Engineer: A loop lysine, the conserved carrier of the lipoyl group, marks our site on the glycine cleavage system H protein from Leptospira biflexa serovar Patoc.

The target is: MADTQAKDGYYYTEKHEWVKVEGDVALIGITDFAQNALGDIVFIDLPKPGKQIKAKDSLGTIESVKAAEDLYSPISGEVVETNATLGSNPQAVNAEPFDTWMVKLKNIQTSELGGLLTAAQYKEYVSKLD

The starting antibody Fv is: VH: QVQLQESGPGLVKPSETLSLTCTVSGFELNILRIHWVRQAPGKGLEWLGVIINDDGTEYNTPFTSRLTISVDTSKNQFSLKLSSVTAADTAVYYCARDESGGLEHWGQGTLVTVSS VL: EIVLTQSPDFQSVTPKEKVTITCRASQSVSKFLHWYQQKPDQSPKLLIKHASTSPSGIPSRFSGSGSGTDFTLTINSLEAEDAATYYCQQYKMGPWTFGQGTKLEIK

The two are predicted to dock like this:
Amino acid sequence: MADTQAKDGYYYTEKHEWVKVEGDVALIGITDFAQNALGDIVFIDLPKPGKQIKAKDSLGTIESVKAAEDLYSPISGEVVETNATLGSNPQAVNAEPFDTWMVKLKNIQTSELGGLLTAAQYKEYVSKLD
Amino acid sequence: QVQLQESGPGLVKPSETLSLTCTVSGFELNILRIHWVRQAPGKGLEWLGVIINDDGTEYNTPFTSRLTISVDTSKNQFSLKLSSVTAADTAVYYCARDESGGLEHWGQGTLVTVSS
Amino acid sequence: EIVLTQSPDFQSVTPKEKVTITCRASQSVSKFLHWYQQKPDQSPKLLIKHASTSPSGIPSRFSGSGSGTDFTLTINSLEAEDAATYYCQQYKMGPWTFGQGTKLEIK
Repeated sequence: MADTQAKDGYYYTEKHEWVKVEGDVALIGITDFAQNALGDIVFIDLPKPGKQIKAKDSLGTIESVKAAEDLYSPISGEVVETNATLGSNPQAVNAEPFDTWMVKLKNIQTSELGGLLTAAQYKEYVSKLD
Repeated sequence: QVQLQESGPGLVKPSETLSLTCTVSGFELNILRIHWVRQAPGKGLEWLGVIINDDGTEYNTPFTSRLTISVDTSKNQFSLKLSSVTAADTAVYYCARDESGGLEHWGQGTLVTVSS
Repeated sequence: EIVLTQSPDFQSVTPKEKVTITCRASQSVSKFLHWYQQKPDQSPKLLIKHASTSPSGIPSRFSGSGSGTDFTLTINSLEAEDAATYYCQQYKMGPWTFGQGTKLEIK
């Protein structure tokens, strides 16, 4: 069962993306809050490997039965890999949002994490949304 | 190659139910999102609704009380039923499959005329 | 519901000209807008997806641009076979909606 709000050790945007640093790469996904707001996800469009991304750039799009939304990158980097299972099973994001990464970046700048929300800060941010 | 073919009666009497079938071939994907779109003679395109293999449906607001979209996944067949039709429901009816957010595959369309 | 208004409704055009068709949304749709081409007695054909992306097999003379509420379809160096009706369509949120259409005819 995914944490309802946030995972410790991840960093967050106000647009409900998360980043987790593993060694020299970063994994990017969306929070439980975001997947709940979207509903059942039916398509996810992600960038091709090799694409250069700047922090806050569009990283891709997510479509549900109800809506389509942009995915934005929390940090800068180069796309190494996208999660291939999301082509046939995009609803894995609904089921396990914090365990289902979407994009993996290399050549990241960990200094950019300082501009992001910690889990505690993100939980506080979400608690004020109404 | 994805192919879609609409079928059904060409003529329906007012107040009756319009029933159409869309047969999809060429892809047997885990997720299959099928839309119905109609076009009255000389008019623009009107989105009717969508169904996903896993029971998700959404209908255009004016049709929520009259429209049912369903699927028989064992036959790759999608159905549209529109009840209580009037002359205003005369149109070419299309089924279309969206792939990554666009309606990339359309059937040829079938004309349904509502007349006494 | 999101209303899409195209301009112009109709245009008589000369081959080789640059043609511009606009689509205005009643509220922001980000880049969640497609363009379709429909020739007489044919099914619509996806022409541009996600405001500016060309699907495989679409001639390079077609391009799309815009985001938010204002979108443009451009045909650089029109060809006779481009005589058709063009529709924009938003997929930002349901219900999905189409513009009213822009009909291009060759002079």

Analyst: That lysine is K66. Target residues go unprefixed, while H: and L: mark the antibody's heavy and light chains, each numbered sequentially. All structures and outcomes here come from computation, and only experiments could confirm them.

Engineer: H:D98 has no consistent target contact. What does H:D98F do?

Analyst: Predicted affinity falls. The ring rests against F43 and E63, and covering that glutamate's charge may cost more than the packing earns.

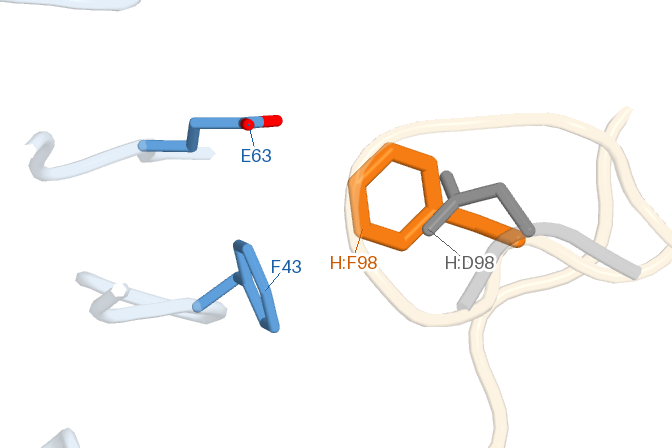
H:D98F beside F43 and E63, with the old side chain gray, the new one orange and target residues blue. Each close-up shows one of several predicted models, with close polar atoms joined by dashes; some don't hold up in repeat predictions, and the text doesn't count them.

Engineer: What about H:D98Y with H:R33E and L:K92V? H:R33 contacts V42 and forms a salt bridge with E63, while L:K92 hydrogen-bonds to the A68 backbone and pairs with E69.

Analyst: This design is predicted to bind far worse, with no reliable pose. Removing two positive partners from an acidic surface is a plausible cause.

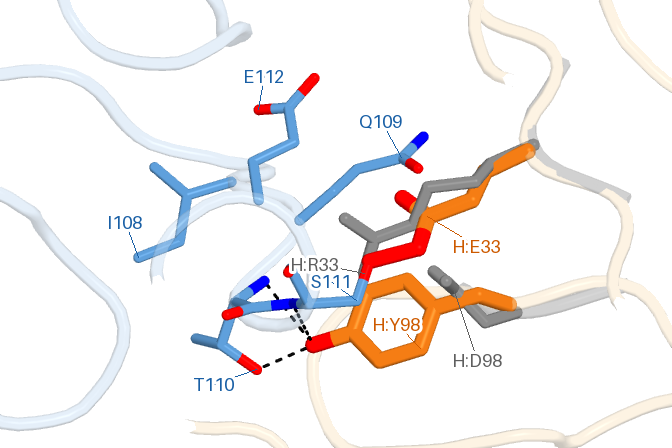
H:R33E and H:D98Y with I108 through E112, the old binder overlaid on the new pose.

Engineer: Take H:G101R, L:F32Y and L:Y91K. The glycine grazes E63, the phenylalanine covers T61, A68, E69 and D70, and the tyrosine lies against E63 and A68.

Analyst: Predicted affinity decreases. The pose shifts, with H:R101 pairing with E63 and L:Y32 hydrogen-bonding to T61 and D70, but L:K91 hardly reaches the target. The new polar bonds may not repay the lost packing.

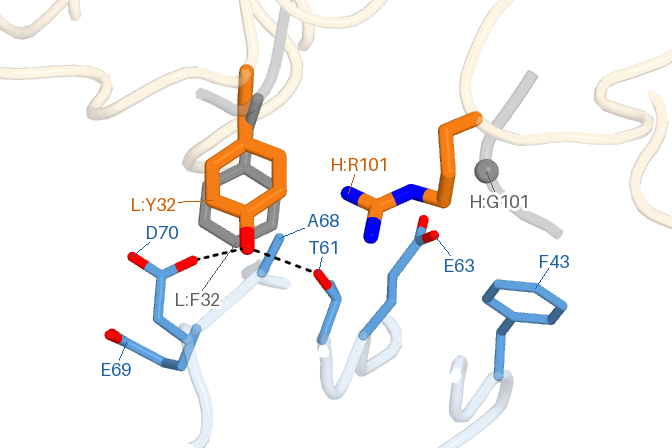
L:F32Y and H:G101R with F43, T61, E63 and D70.

Engineer: And H:D55G, H:E99Y and L:G94P? Only L:G94 has a steady contact, a backbone-to-backbone hydrogen bond with K66.

Analyst: They are predicted to diminish binding, and the pose becomes uncertain. Proline lacks an amide hydrogen and restricts the backbone, so it may disrupt that bond.

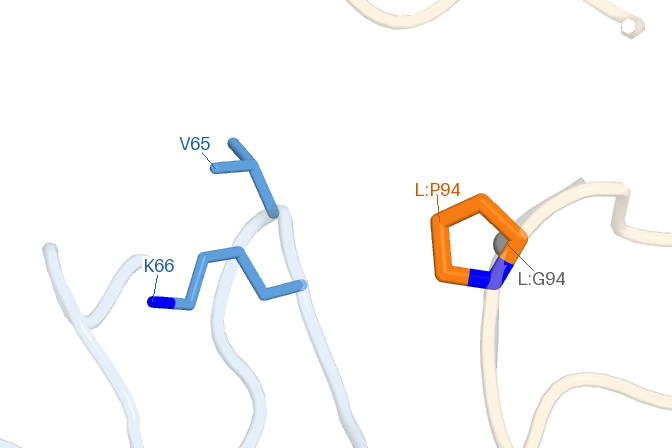
L:G94P with V65 and K66.

Engineer: Suppose we combine H:E58W, H:S100I and L:F32R. H:E58 brushes V65 and K66, H:S100 brushes F43 and E63, and L:F32 covers its patch around A68.

Analyst: Predicted affinity falls sharply. No pose is dependable, so losing the aromatic ring is only a suspected cause.

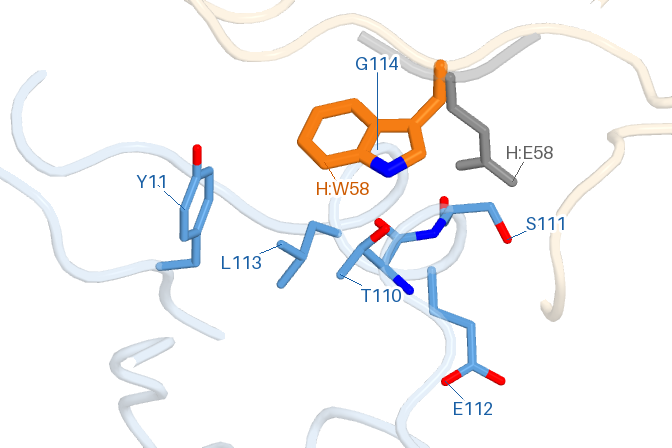
H:E58W with Y11 and T110 through G114, the old binder overlaid on the new pose.

Engineer: How about H:D98K, H:S100L and L:K92Y? Of the old residues, only L:K92 is well engaged, at A68 and E69.

Analyst: The set is predicted to be very damaging, leaving the pose unresolved. Tyrosine cannot replace the salt bridge to E69, though either heavy-chain swap could also hurt.

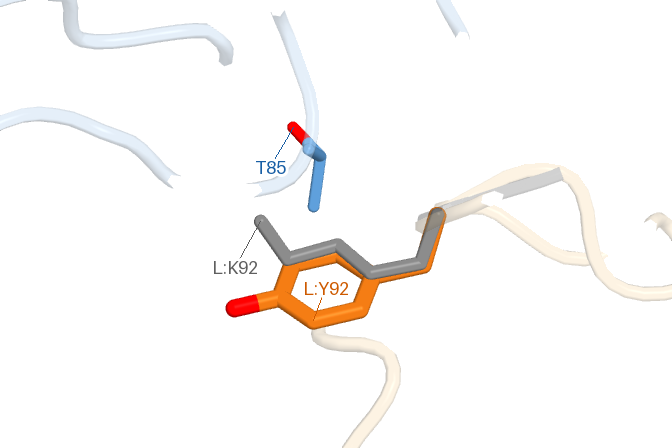
L:K92Y with T85, the old binder overlaid on the new pose.

Engineer: Consider H:G56N, L:Y91R and L:M93Q. H:G56 has no stable contact, L:Y91 meets E63 and A68, and L:M93 skims K66 and A67.

Analyst: Predicted affinity rises slightly, making this the working design. H:N56 hydrogen-bonds to D40, both new light-chain residues make only faint contacts, and L:W96 settles against V65 and K66. The added contacts may help, but no swap can be singled out.

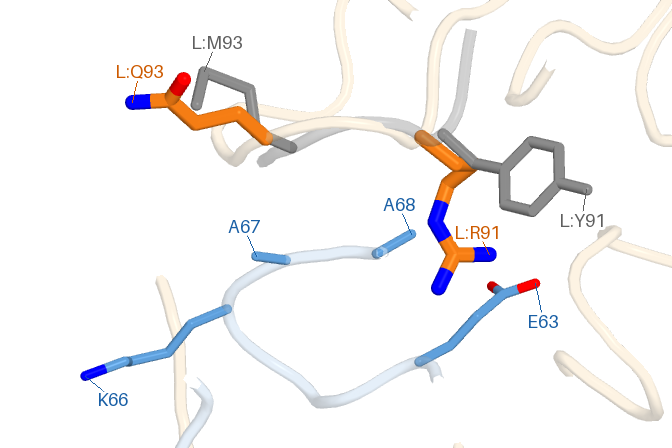
L:Y91R and L:M93Q with E63, K66, A67 and A68.

Engineer: What of H:R33I alone? The arginine now touches V42 and hydrogen-bonds to its backbone, without the E63 salt bridge.

Analyst: It is predicted to boost binding and joins the working design. Isoleucine keeps the V42 contact, and L:R91 gains a bond to the S64 backbone, although H:I52 leaves V42. A compact hydrophobic group probably suits that valine better than an unpaired charge.

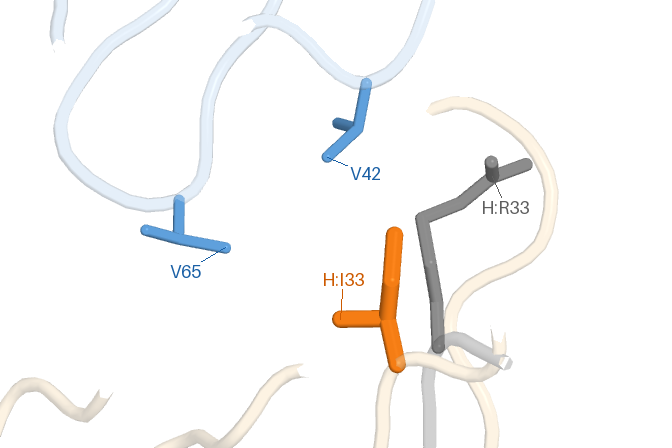
H:R33I with V42 and V65.

Engineer: Then H:I52L, H:N56G and L:R91N? The old residues respectively touch V65, bond to D40 and bond to the S64 backbone.

Analyst: Predicted affinity holds about level, so the working design stands. Leucine spans D40, V42 and V65, and L:N91 bonds to E63, but the D40 bond goes and L:W96 leaves V65 and K66. Gains and losses may cancel.

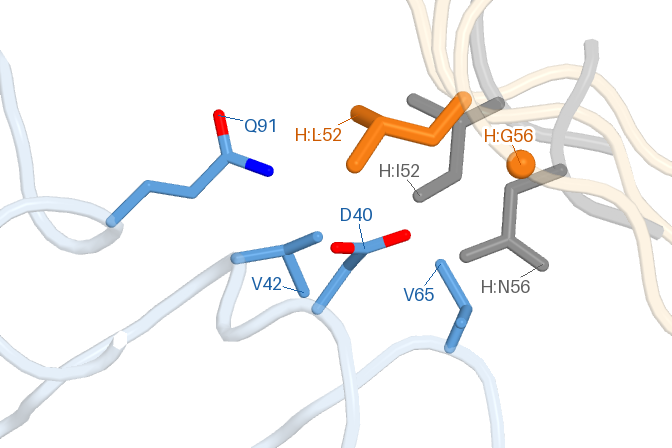
H:I52L and H:N56G with D40, V42, V65 and Q91.

Engineer: H:S100 only grazes F43 and E63. What happens with H:S100G?

Analyst: It is predicted to be tolerated, without a gain, and is not kept. Glycine grazes the same pair while other contacts reshuffle, suggesting that the hydroxyl contributes little.

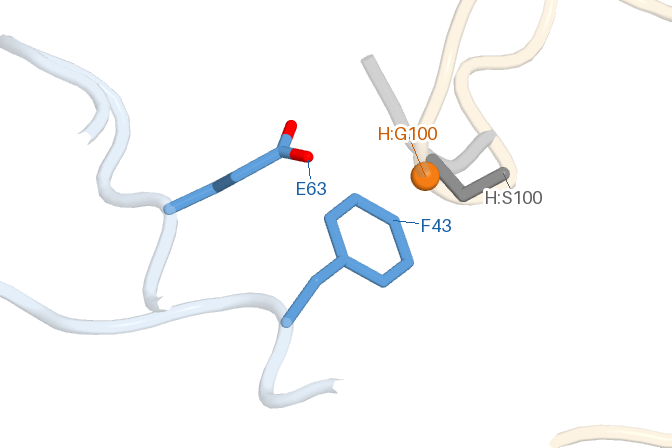
H:S100G with F43 and E63.

Engineer: Take H:I33R, H:I52D and L:W96F. The isoleucines touch V42 and V65 respectively, and the tryptophan covers V65, K66 and A67.

Analyst: That design is predicted to bind worse. H:R33 regains the E63 salt bridge, H:D52 sits against V42 and V65, and L:F96 loses A67. Placing charges against the valines may be the cost.

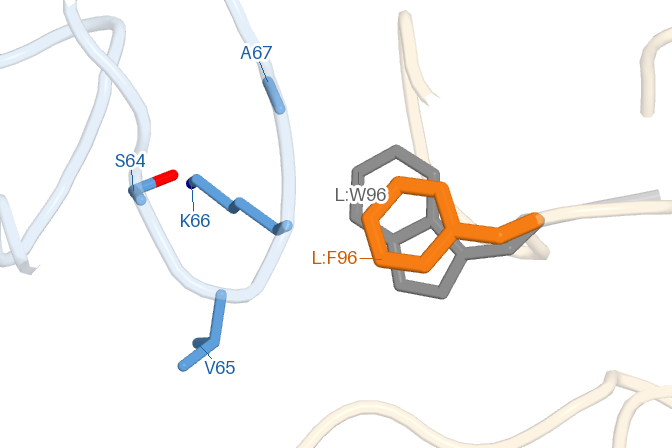
L:W96F with S64 through A67.

Engineer: What if L:W96F comes with H:I52L and L:F32V? That alters residues on the K66 loop and the ring spanning T61, A68, E69 and D70.

Analyst: Predicted affinity decreases steeply. Leucine reaches V42 and V65, and L:F96 meets K66 and A67, but L:V32 retains only A68. Hydrogen bonds to D40 and A68 also go. Valine is probably too small for the ring's patch.

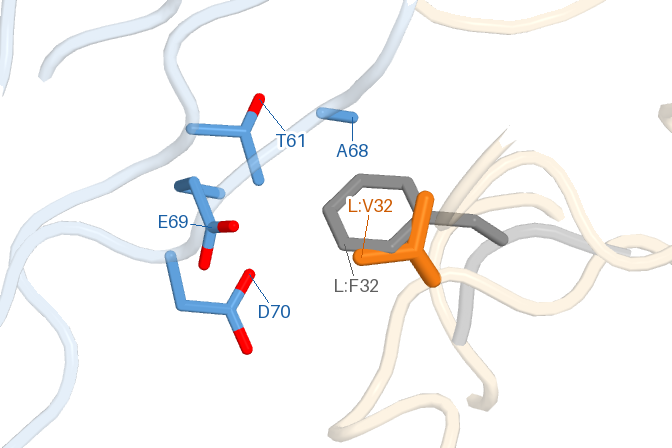
L:F32V with T61, A68, E69 and D70.

Engineer: And H:N56H, L:G94D and L:W96Y? Currently these positions bond to D40, bond to the K66 backbone and cover V65 through A67.

Analyst: Predicted affinity is essentially unchanged, so none is adopted. Histidine still bonds to D40, aspartate keeps the backbone bond while leaning on K66, and tyrosine hydrogen-bonds to the loop's backbone. They seem to fill much the same roles.

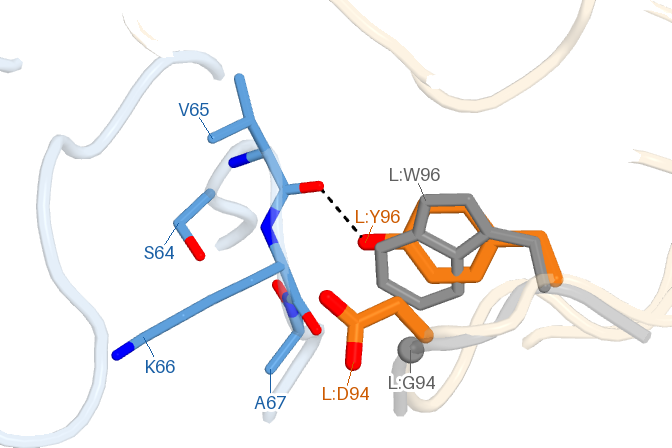
L:W96Y and L:G94D with S64 through A67.

Engineer: How do H:I31V, H:N56K and L:Q93D fare? Beside the asparagine's D40 bond, H:I31 skims P90 and L:Q93 skims K66 and A67.

Analyst: Predicted affinity hardly moves, and the working design stays. H:K56 forms a salt bridge with D40, perhaps offset by L:D93 approaching the like-charged E69. H:V31 has no lasting contact.

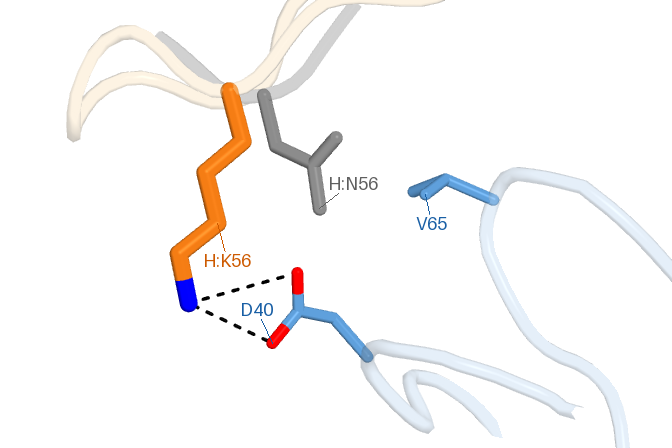
H:N56K with D40 and V65.

Engineer: Consider H:I33R, H:N56D and L:W96F, at the contacts with V42, D40 and the K66 loop respectively.

Analyst: Together they are predicted to be damaging. Arginine bonds to the V42 backbone and phenylalanine meets V65 and K66, while H:D56 faces D40. Repulsion between those acids and the loss of isoleucine are both plausible causes.

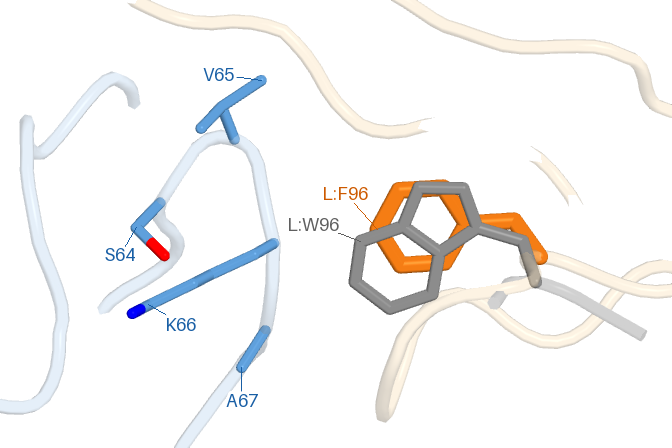
L:W96F with S64, V65, K66 and A67.

Engineer: What about L:F32H, L:K92L and L:W96I? Between them, the old residues contact T61 and V65 through D70.

Analyst: This design is predicted to bind much worse, and its placement is unreliable. Giving up two large rings and the E69 salt bridge probably removes too much light-chain support.

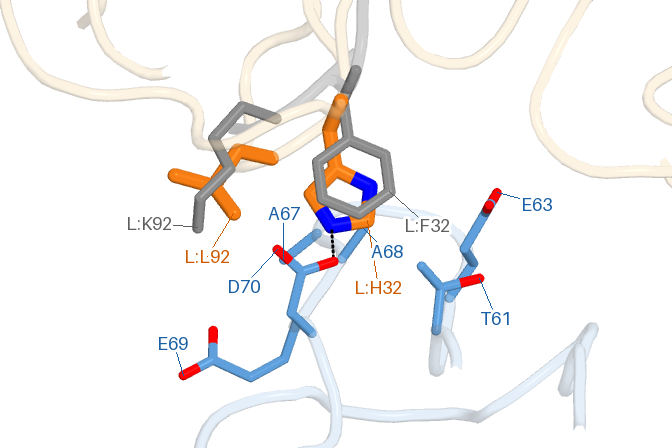
L:F32H and L:K92L with T61, E63 and A67 through D70.

Engineer: Take H:E104D, L:G94E and L:W96F. H:E104 has no regular contact, L:G94 bonds to the K66 backbone, and L:W96 covers V65 through A67.

Analyst: Predicted affinity increases, and all three enter the working design. L:E94 keeps the backbone bond and adds packing against K66, L:F96 meets V65 and K66, and H:D104 stays unengaged. A closer fit around the lysine may help, but aspartate at L:94 makes similar contacts in a design with no gain, so the explanation is incomplete.

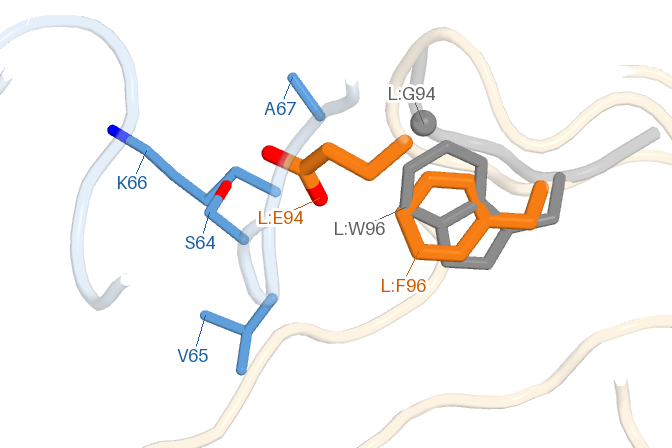
L:W96F and L:G94E with S64 through A67.

Engineer: And H:I31S, H:S100G and L:F32V? H:I31 now rests on P90, H:S100 grazes F43 and E63, and L:F32 covers its usual patch.

Analyst: Predicted affinity falls a long way. H:S31 only brushes V42, and L:V32 again keeps just A68. Since H:S100G alone appears neutral in an earlier design, the lost packing at the other two positions is the likelier cause.

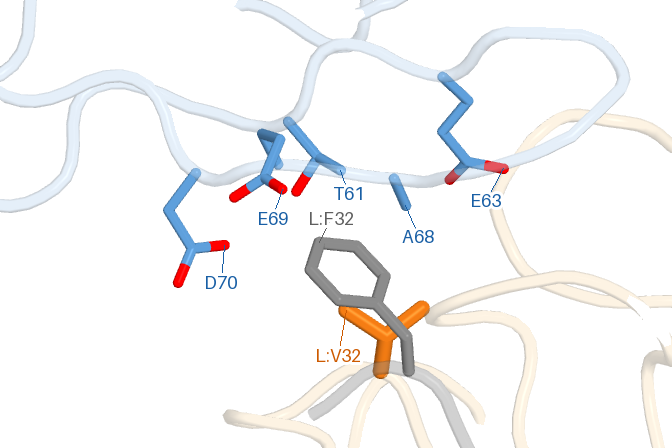
L:F32V with T61, E63, A68, E69 and D70.

Engineer: Which design comes out best overall?

Analyst: The one carrying H:R33I, H:G56N, H:E104D, L:Y91R, L:M93Q, L:G94E and L:W96F. It is predicted to bind far better than the start, with a confidently modelled interface.

Its sequence is: VH: QVQLQESGPGLVKPSETLSLTCTVSGFELNILIIHWVRQAPGKGLEWLGVIINDDNTEYNTPFTSRLTISVDTSKNQFSLKLSSVTAADTAVYYCARDESGGLDHWGQGTLVTVSS VL: EIVLTQSPDFQSVTPKEKVTITCRASQSVSKFLHWYQQKPDQSPKLLIKHASTSPSGIPSRFSGSGSGTDFTLTINSLEAEDAATYYCQQRKQEPFTFGQGTKLEIK

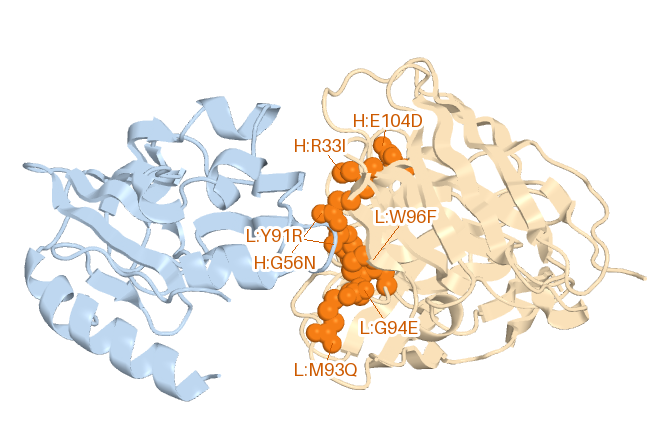
The final complex, with the target pale blue, the binder pale orange and side chains that differ from the start as orange spheres.

Engineer: So what does this target want from a binder?

Analyst: The predictions favor phenylalanine at L:32, across T61 and A68 through D70, and lysine at L:92, bonding to A68 and E69. Every design replacing either is predicted to bind worse, though always with other swaps present. Around K66, they favor a backbone hydrogen bond from L:94 and an aromatic ring at L:96, supplied by glutamate and phenylalanine in the best design, where L:R91 also pairs with E63.

On the heavy chain, they favor hydrophobic residues at H:33 and H:52 against V42, F43 and V65, with isoleucine at H:33 the only gain isolated by a single swap. H:I31 covers P90, and a hydrogen-bond donor at H:56 appears to suit D40. They argue against charges beside the valines, added acids near D40 or E69, bulky residues at H:98 and proline at L:94.